# Fitting a minibinder to the strands of YopX

How can a small protein hold on to a surface built largely from β-strands? This site on YopX, a protein from Eubacteriales, mixes nonpolar side chains with tyrosines, charged groups and backbone amides. A binder has to cover the greasy parts while finding partners for the polar groups it cuts off from water.

The target sequence, possibly one domain of the protein: MENRYLCRGKRIDNGEWVEGCYVLIDNHCYIYTGSLCNGGLYVVAERFEIQIDTLCQCTGYEGIYENDIFRYEDEDFVIKWSDDSLSWEAVSIFTAESVSLAEFNPDYIDVIGNEVDNPELLEV

The starting minibinder, 66 residues long: QIMIEEDKDNILIIFDLPEKGTQFKVVWDKKEKKAYYIYPNGKVETSYSDNLDEVIKKGQKLAEEQ

The predicted pose of the binder on its target:
């Protein structure tokens, strides 16, 4: 499954992160954990109900998610979806200016935390 | 290939729609014998089924119609 379809969220029962396939059924938010069989039609895995306010989408870059905080060339950014540009943007924590995430080389994106776990990193 | 663990109550089935850049998803609740057909726009259709092959065939048909 392509990275852009992955999500993560915190389990409602213990607050731990879980990563996988998100579904919304009858106003309940679930993540199915596991991997597709090679070329398979289904995921045989555990299902975890998650806290909807912790749901983060993968940007398409492996291991890099919505609301992640990363350091790049001594500047810190938070990743947000932009409805205006219809793209992932990196918003500078210091200047509040945004730039397309596509302008960054993902090999040099250093994820240092995320907004859910590390709100203190957003303090200027 | 279709594999079902005897102790699993829910099966997620994913149909990729690469030309539209999205997915059609199906959840089968084995215990309740209920299938959820989850459209790319978030619409959910449900039906009763006690047969996984039936759920897969309907899911595939619906996915192809997208």
């Amino acid at each position: 499954m392509e990275n852009r379809y992955l999500c993560r969220g915190k389990r409602i029962d213990n607050g731990e992160w879980v990563e996988g396939c998100y579904v919304l059924i009858d106003n309940h938010c679930y993540i199915y954990t596991g991997s597709l069989c090679n070329g398979g039609l289904y995921v045989v895995a555990e299902r975890f109900e998650i806290q909807i306010d912790t749901l983060c989408q993968c940007t398409g870059y492996e291991g890099i998610y919505e609301n992640d905080i990363f350091r790049y060339e001594d500047e810190d950014f938070v990743i947000k979806w932009s409805d205006d540009s219809l793209s992932w943007e990196a918003v500078s924590i210091f200047t509040a200016e945004s730039v397309s995430l596509a302008e960054f080389n993902p090999d040099y994106i250093d994820v240092i935390g995320n907004e859910v776990d590390n709100p203190e990193l957003l303090e200027v | 290939q279709i594999m079902i663990e005897e102790d699993k109550d829910n099966i997620l089935i994913i149909f990729d729609l690469p030309e539209k850049g999205t997915q059609f998803k199906v959840v089968w609740d084995k215990k309740e014998k209920k299938a959820y057909y989850i459209y790319p726009n978030g619409k959910v259709e449900t039906s009763y089924s006690d047969n996984l092959d039936e759920v897969i065939k309907k899911g595939q048909k619906l996915a192809e119609e997208q």

All structures and binding effects here are computed estimates that await experimental confirmation.

At the start, binder L12, I14, V27, Y36 and I38 cover a patch formed by target C21, V23, I25 and Y32. Each mutant is compared with the reference, the best design up to that point.

## G21L

Does G21L show enhanced affinity over the starting design?

No, predicted affinity is diminished. Binder G21, in strand 3, hydrogen-bonds through its backbone to target Y5. With leucine there, the binder cannot be placed reliably. Glycine allows backbone shapes that leucine disfavors, which may matter in this particular design. The change is dropped.

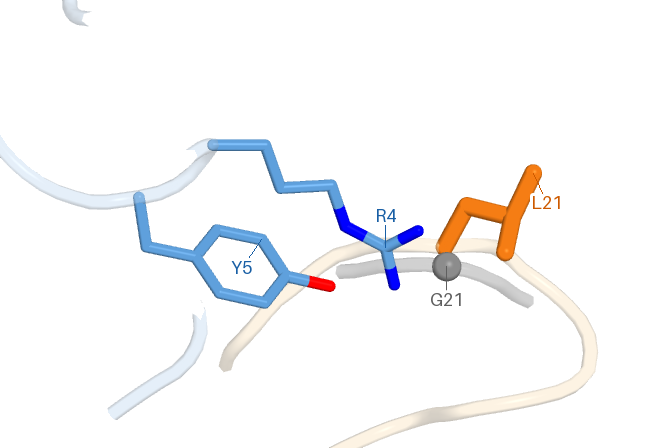
G21L beside target R4 and Y5, with the old side chain gray, the new one orange and target residues blue. Dashes in these pictures mark polar contacts in a single prediction; a bond that most other predictions lack is treated as absent in the text.

## E5W+N41D+V44I

Tighter or looser binding after E5W+N41D+V44I?

Far looser, by prediction. Binder E5 in strand 1 and N41 in a loop have no lasting target contact, and V44 in strand 5 only grazes target L24. The mutant has no dependable binding position, so contacts cannot explain the loss or single out a change. The reference stays.

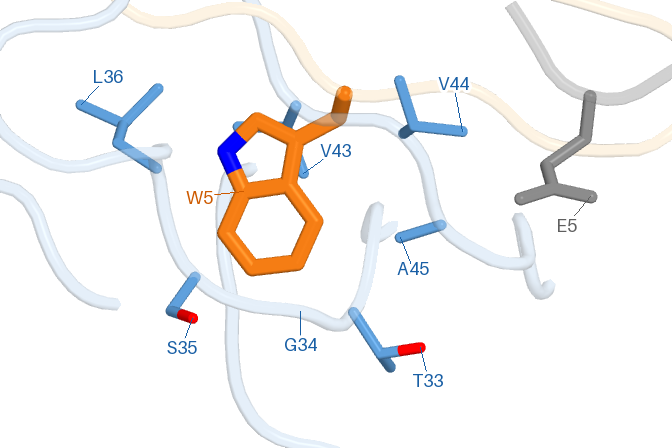
E5W, with the mutant laid onto the earlier pose, near target T33, G34, S35, L36, V43, V44 and A45.

## E5W

Does E5W alone sacrifice binding strength?

Yes, computed strength is sacrificed. Where glutamate had no steady partner, binder W5 lies against target C21, Y32, T33, G34, V43 and A45. The binder shifts: its I4 meets target Y42, its V27 trades target Y32 for V23, and its T22 loses a backbone hydrogen bond to target Y5. Accommodating the large ring may cost more than it returns here, and the change is not kept.

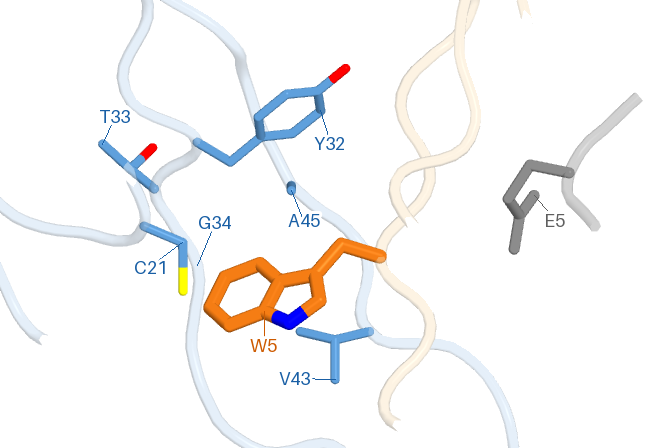
E5W, with the old binder laid onto the new pose, among target C21, Y32, T33, G34, V43 and A45.

## I14M+Q23W+V27F

Is affinity enhanced by I14M+Q23W+V27F?

No, it is predicted to fall sharply. In the reference, binder I14 touches target C21, binder Q23 rests on target Y5, and binder V27 meets target I25 and Y32. No trustworthy pose emerges for the mutant. Longer or bulkier side chains may crowd this face, though none can be blamed individually. All three are discarded.

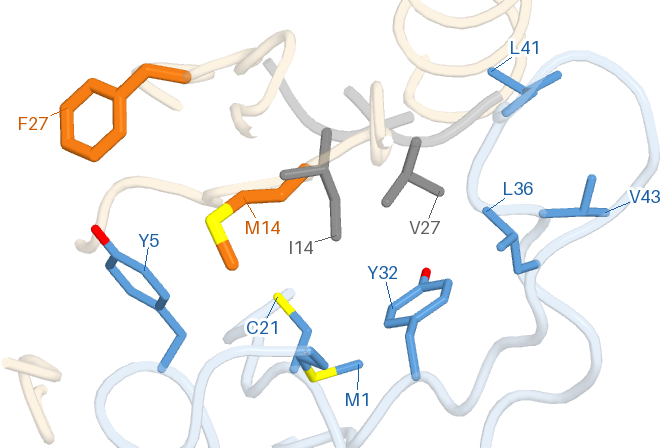
I14M and V27F with target M1, Y5, C21, Y32, L36, L41 and V43.

## D9E

Does D9E make binding tighter or looser?

Tighter, in the model. This binder loop residue keeps its negative charge and gains a methylene group. Neither version holds a steady contact with the target, so the contacts leave the gain unexplained. The D9E mutant becomes the reference.

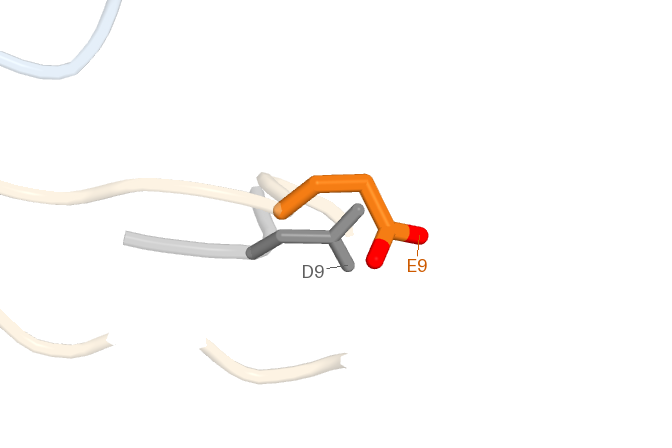
D9E, with no target residue close enough to be drawn.

## G21L

Does G21L cost binding strength in this new reference?

Yes, the predicted cost is large. The backbone of binder G21 hydrogen-bonds to target R4 and Y5, whereas L21 finds no lasting partner. The binder moves, and its new contacts include a backbone hydrogen bond from its L12 to target V43. Meanwhile binder I4, I13 and I14 lose target V43, L41 and Y42, respectively. The new arrangement apparently fails to repay these losses, and glycine stays.

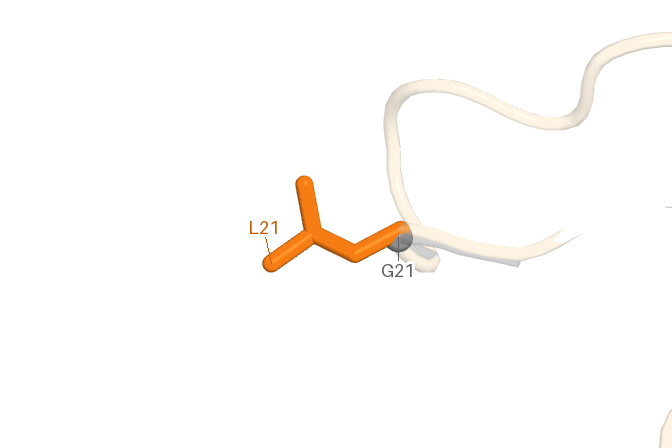
G21L, with the old binder laid onto the new pose and no target residue near enough to draw.

## N10G+I11D+Q23L

Does the N10G+I11D+Q23L mutant have higher affinity than the reference?

No, its computed affinity is far lower. Binder N10, in strand 2, rests against target R47 and hydrogen-bonds to it. Binder I11 brushes target Y32, V43, V44 and A45, and binder Q23 lies on target Y5. The mutant's placement is uncertain. Removing a hydrogen-bonding group and putting a charge near nonpolar residues could both hurt, but the effects cannot be separated. None is retained.

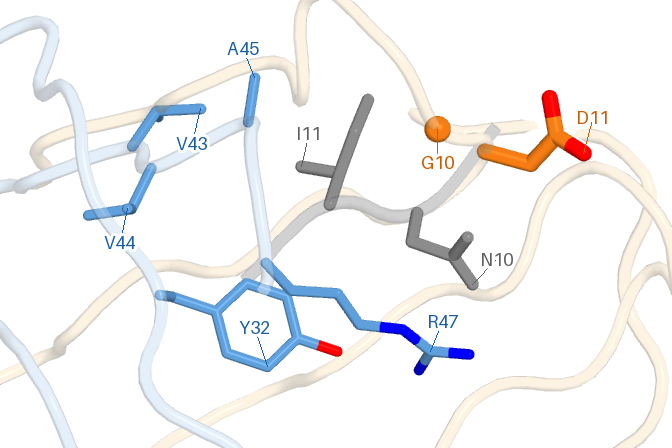
N10G and I11D, with the mutant laid onto the earlier pose, near target Y32, V43, V44, A45 and R47.

## N10Q

Tighter or looser with N10Q?

Looser, the prediction says. Binder Q10 keeps the packing and hydrogen bond with target R47 and adds a hydrogen bond to target Y32. The contacts alone do not explain the decline; perhaps the longer, more flexible side chain costs more to hold still. The reference is unchanged.

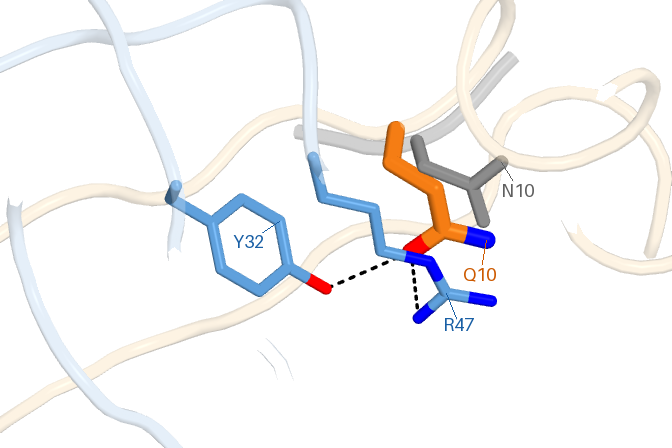
N10Q with target Y32 and R47.

## N10D

Is binding strength given up with N10D?

No, modelled strength is roughly preserved. Binder D10 replaces the hydrogen bond to target R47 with a salt bridge and also leans on target Y32. Elsewhere, binder G21 loses its hydrogen bond to target Y5, and binder V27 exchanges target I25 for V23. Those adjustments, or the cost of stripping water from charges, may cancel the attraction. The change is not adopted.

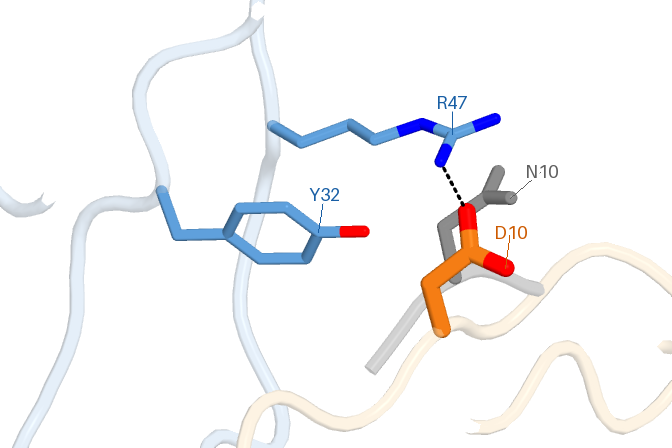
N10D with target Y32 and R47.

## N10A+F15Y+Y36H

Does N10A+F15Y+Y36H enhance affinity?

No, expected affinity is diminished. Binder A10 lacks the hydrogen bond to target R47, and binder Y15 only skims target L41, where phenylalanine sat closely. In strand 4, binder H36 keeps target I25 but loses the tyrosine's packing and hydrogen bond with target D26. Any of these losses could contribute, and the mutant is set aside.

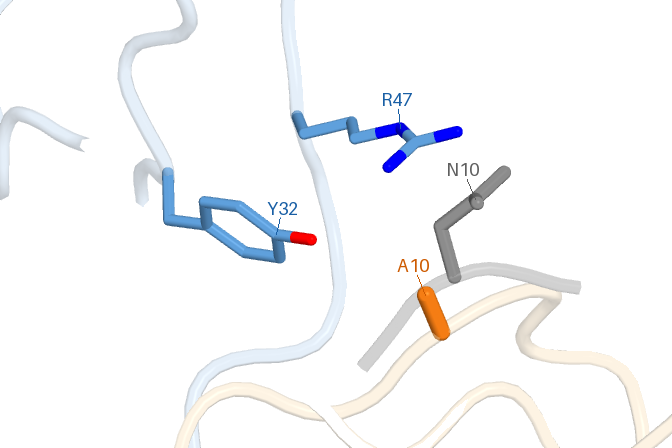
N10A with target Y32 and R47.

## N10S

Is binding tighter or looser after N10S?

It is computed to be tighter. Binder S10 gives up asparagine's contacts with target R47 and hydrogen-bonds to target Y32. Since glutamine also reaches that tyrosine, the benefit may lie in making the bond with a short side chain. N10S joins D9E in the reference.

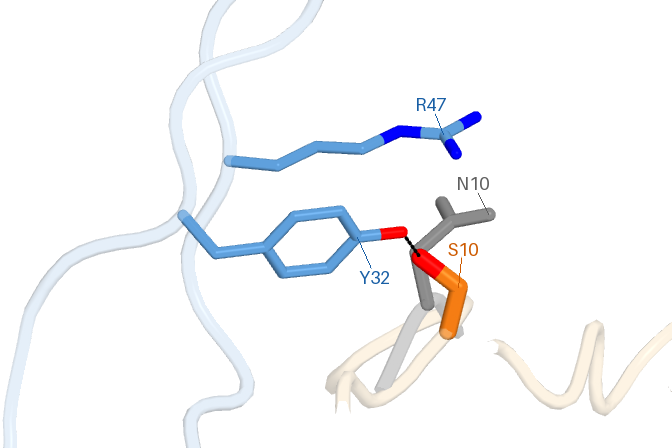
N10S with target Y32 and R47.

## G21L

With serine now at binder position 10, does G21L sacrifice strength?

No, predicted strength is about the same. Binder L21 loses the backbone hydrogen bond to target Y5 but keeps the one to target R4, and it also packs against that arginine. Binder I4 parts from target V43. The new packing may offset the losses, suggesting that the effect of this change depends on the rest of the binder. Without a clear gain, it is not carried forward.

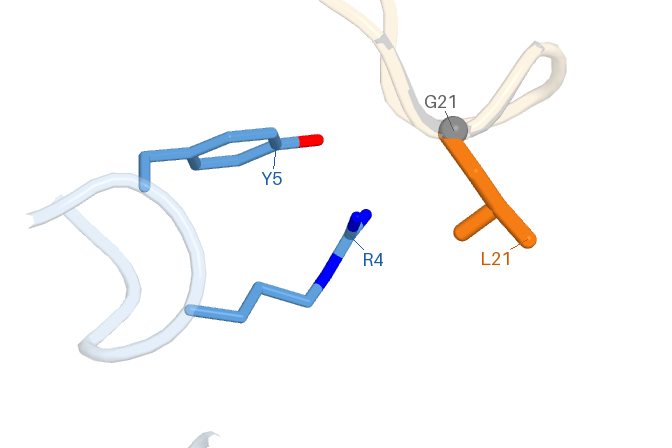
G21L with target R4 and Y5.

## I4W

Does the I4W mutant show enhanced affinity?

No, computed affinity is comparable. Binder I4, in strand 1, sits against target V43, while the larger W4 makes only glancing contact with target V43 and A45. Binder I11 now settles on target V43, possibly compensating. The reference keeps isoleucine.

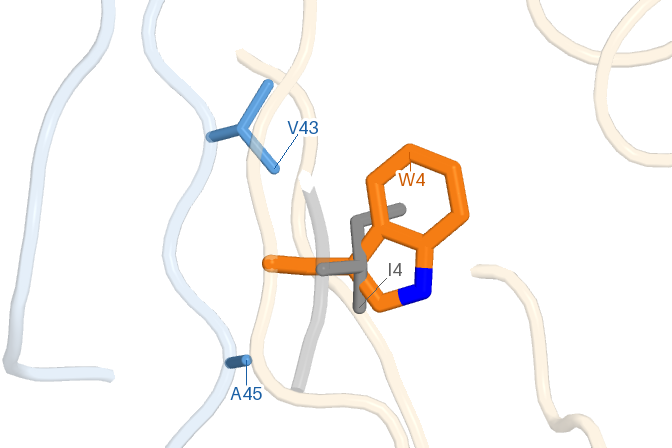
I4W with target V43 and A45.

## E5W+G21L+V44I

Tighter or looser binding after E5W+G21L+V44I?

Tighter, as modelled. Binder W5 replaces an unengaged glutamate and nestles among target C21, Y32, T33, L36, V43 and A45, a largely nonpolar surface suited to a broad ring. Binder L21 rests on target R4, without glycine's backbone hydrogen bonds, and binder I44 lightly touches target L24, I25 and D26.

The pose shifts too. Binder I4 pairs its backbone with target L41 and moves its side-chain contact from target V43 to Y42. Binder M3 reaches target M1, while binder I2 and K8 leave target L41 and A45, respectively.

Neither E5W nor G21L helped alone in the designs where they were tried, and V44I is untested alone. The gain may therefore depend on the combination or on the changes already present. All three enter the reference.

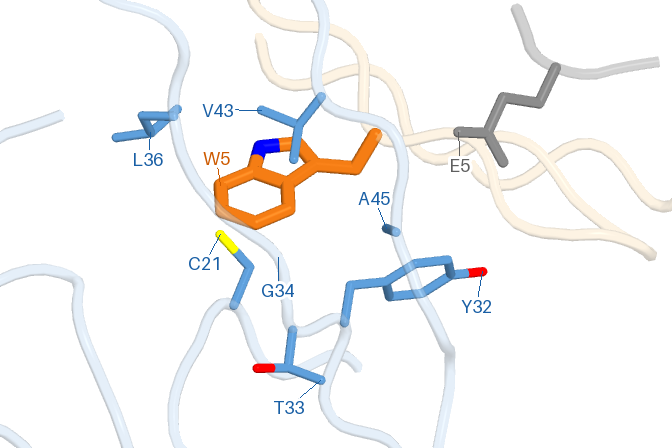
E5W, with the old binder laid onto the new pose, among target C21, Y32, T33, G34, L36, V43 and A45.

## W5F+S10G+L21F

Does W5F+S10G+L21F give up binding strength?

Yes, strength is predicted to drop. Binder F5 keeps much of the tryptophan's footprint and gains target M1, but no longer reaches target T33 or L36. Binder S10, which in the reference hydrogen-bonds to target Y32 and R47, becomes a glycine with no lasting contact. Binder F21 merely grazes target R4 and Y5, where leucine lay against the arginine. Each loss is a plausible cause, and the reference stands.

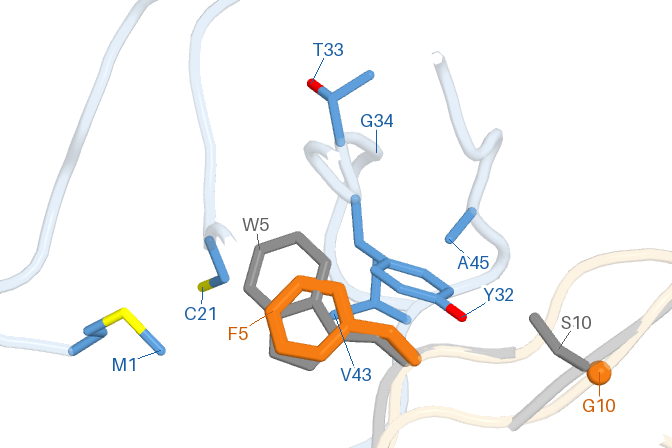
W5F and S10G with target M1, C21, Y32, T33, G34, V43 and A45.

## E6R

Does E6R raise affinity above the reference?

No, the two are comparable by prediction. Binder R6 loses glutamate's hydrogen bond to target Y42 but still lies against that ring and keeps its backbone pairing with target V43 and A45. Binder M3 moves from target M1 to V43, and binder D7 gains target Y32. Tolerance of a reversed charge suggests that the backbone matters more than the charge here. Glutamate is retained.

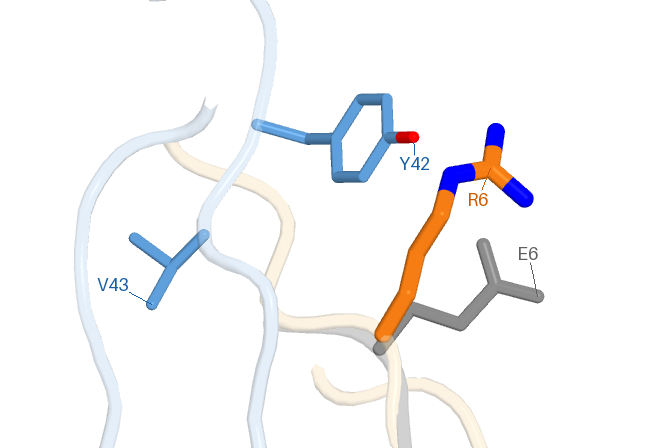
E6R with target Y42 and V43.

## What does this target want from a binder?

The best design carries E5W+D9E+N10S+G21L+V44I. It is predicted to bind far better than the start, with a confidently modelled interface.

Its sequence: QIMIWEDKESILIIFDLPEKLTQFKVVWDKKEKKAYYIYPNGKIETSYSDNLDEVIKKGQKLAEEQ

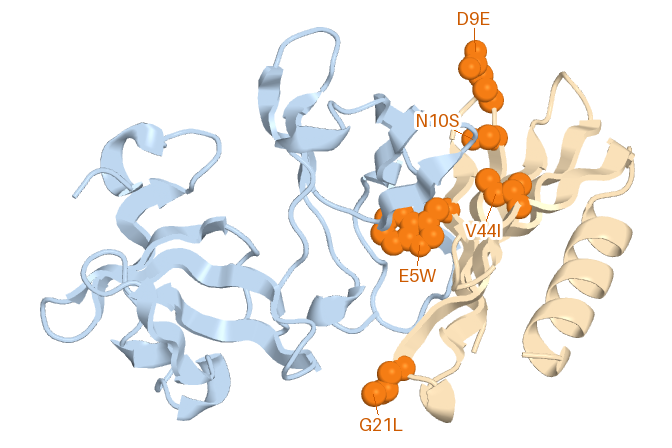
The whole final complex, with the target pale blue, the binder pale orange and side chains that differ from the start as orange spheres.

The predictions favor a binder whose first strand pairs with the target backbone, through binder I4 and E6 against target L41, V43 and A45. Between them, binder W5 covers the patch around target C21 and Y32, although it is favored only in company with the other retained changes. Binder L12, I14, V27, Y36 and I38 supply nonpolar cover for target C21, V23, I25 and Y32.

At binder position 10, the predictions prefer serine, a small hydrogen-bonding partner for target Y32 and R47. Binder L21, T22 and Q23 engage the target's helical R4 and Y5, and binder K25 hydrogen-bonds to the backbone of target Y22. Glutamate is favored at binder position 9 for no visible reason.

They disfavor glutamine at binder position 10. On the weaker evidence of combined changes, they also argue against glycine or alanine there, a charge at 11, a smaller ring at 5 or 36, and bulky aromatics at 21, 23 and 27. Extra contacts do not guarantee better predicted binding, and a change that fails in one design can be worth retesting in another.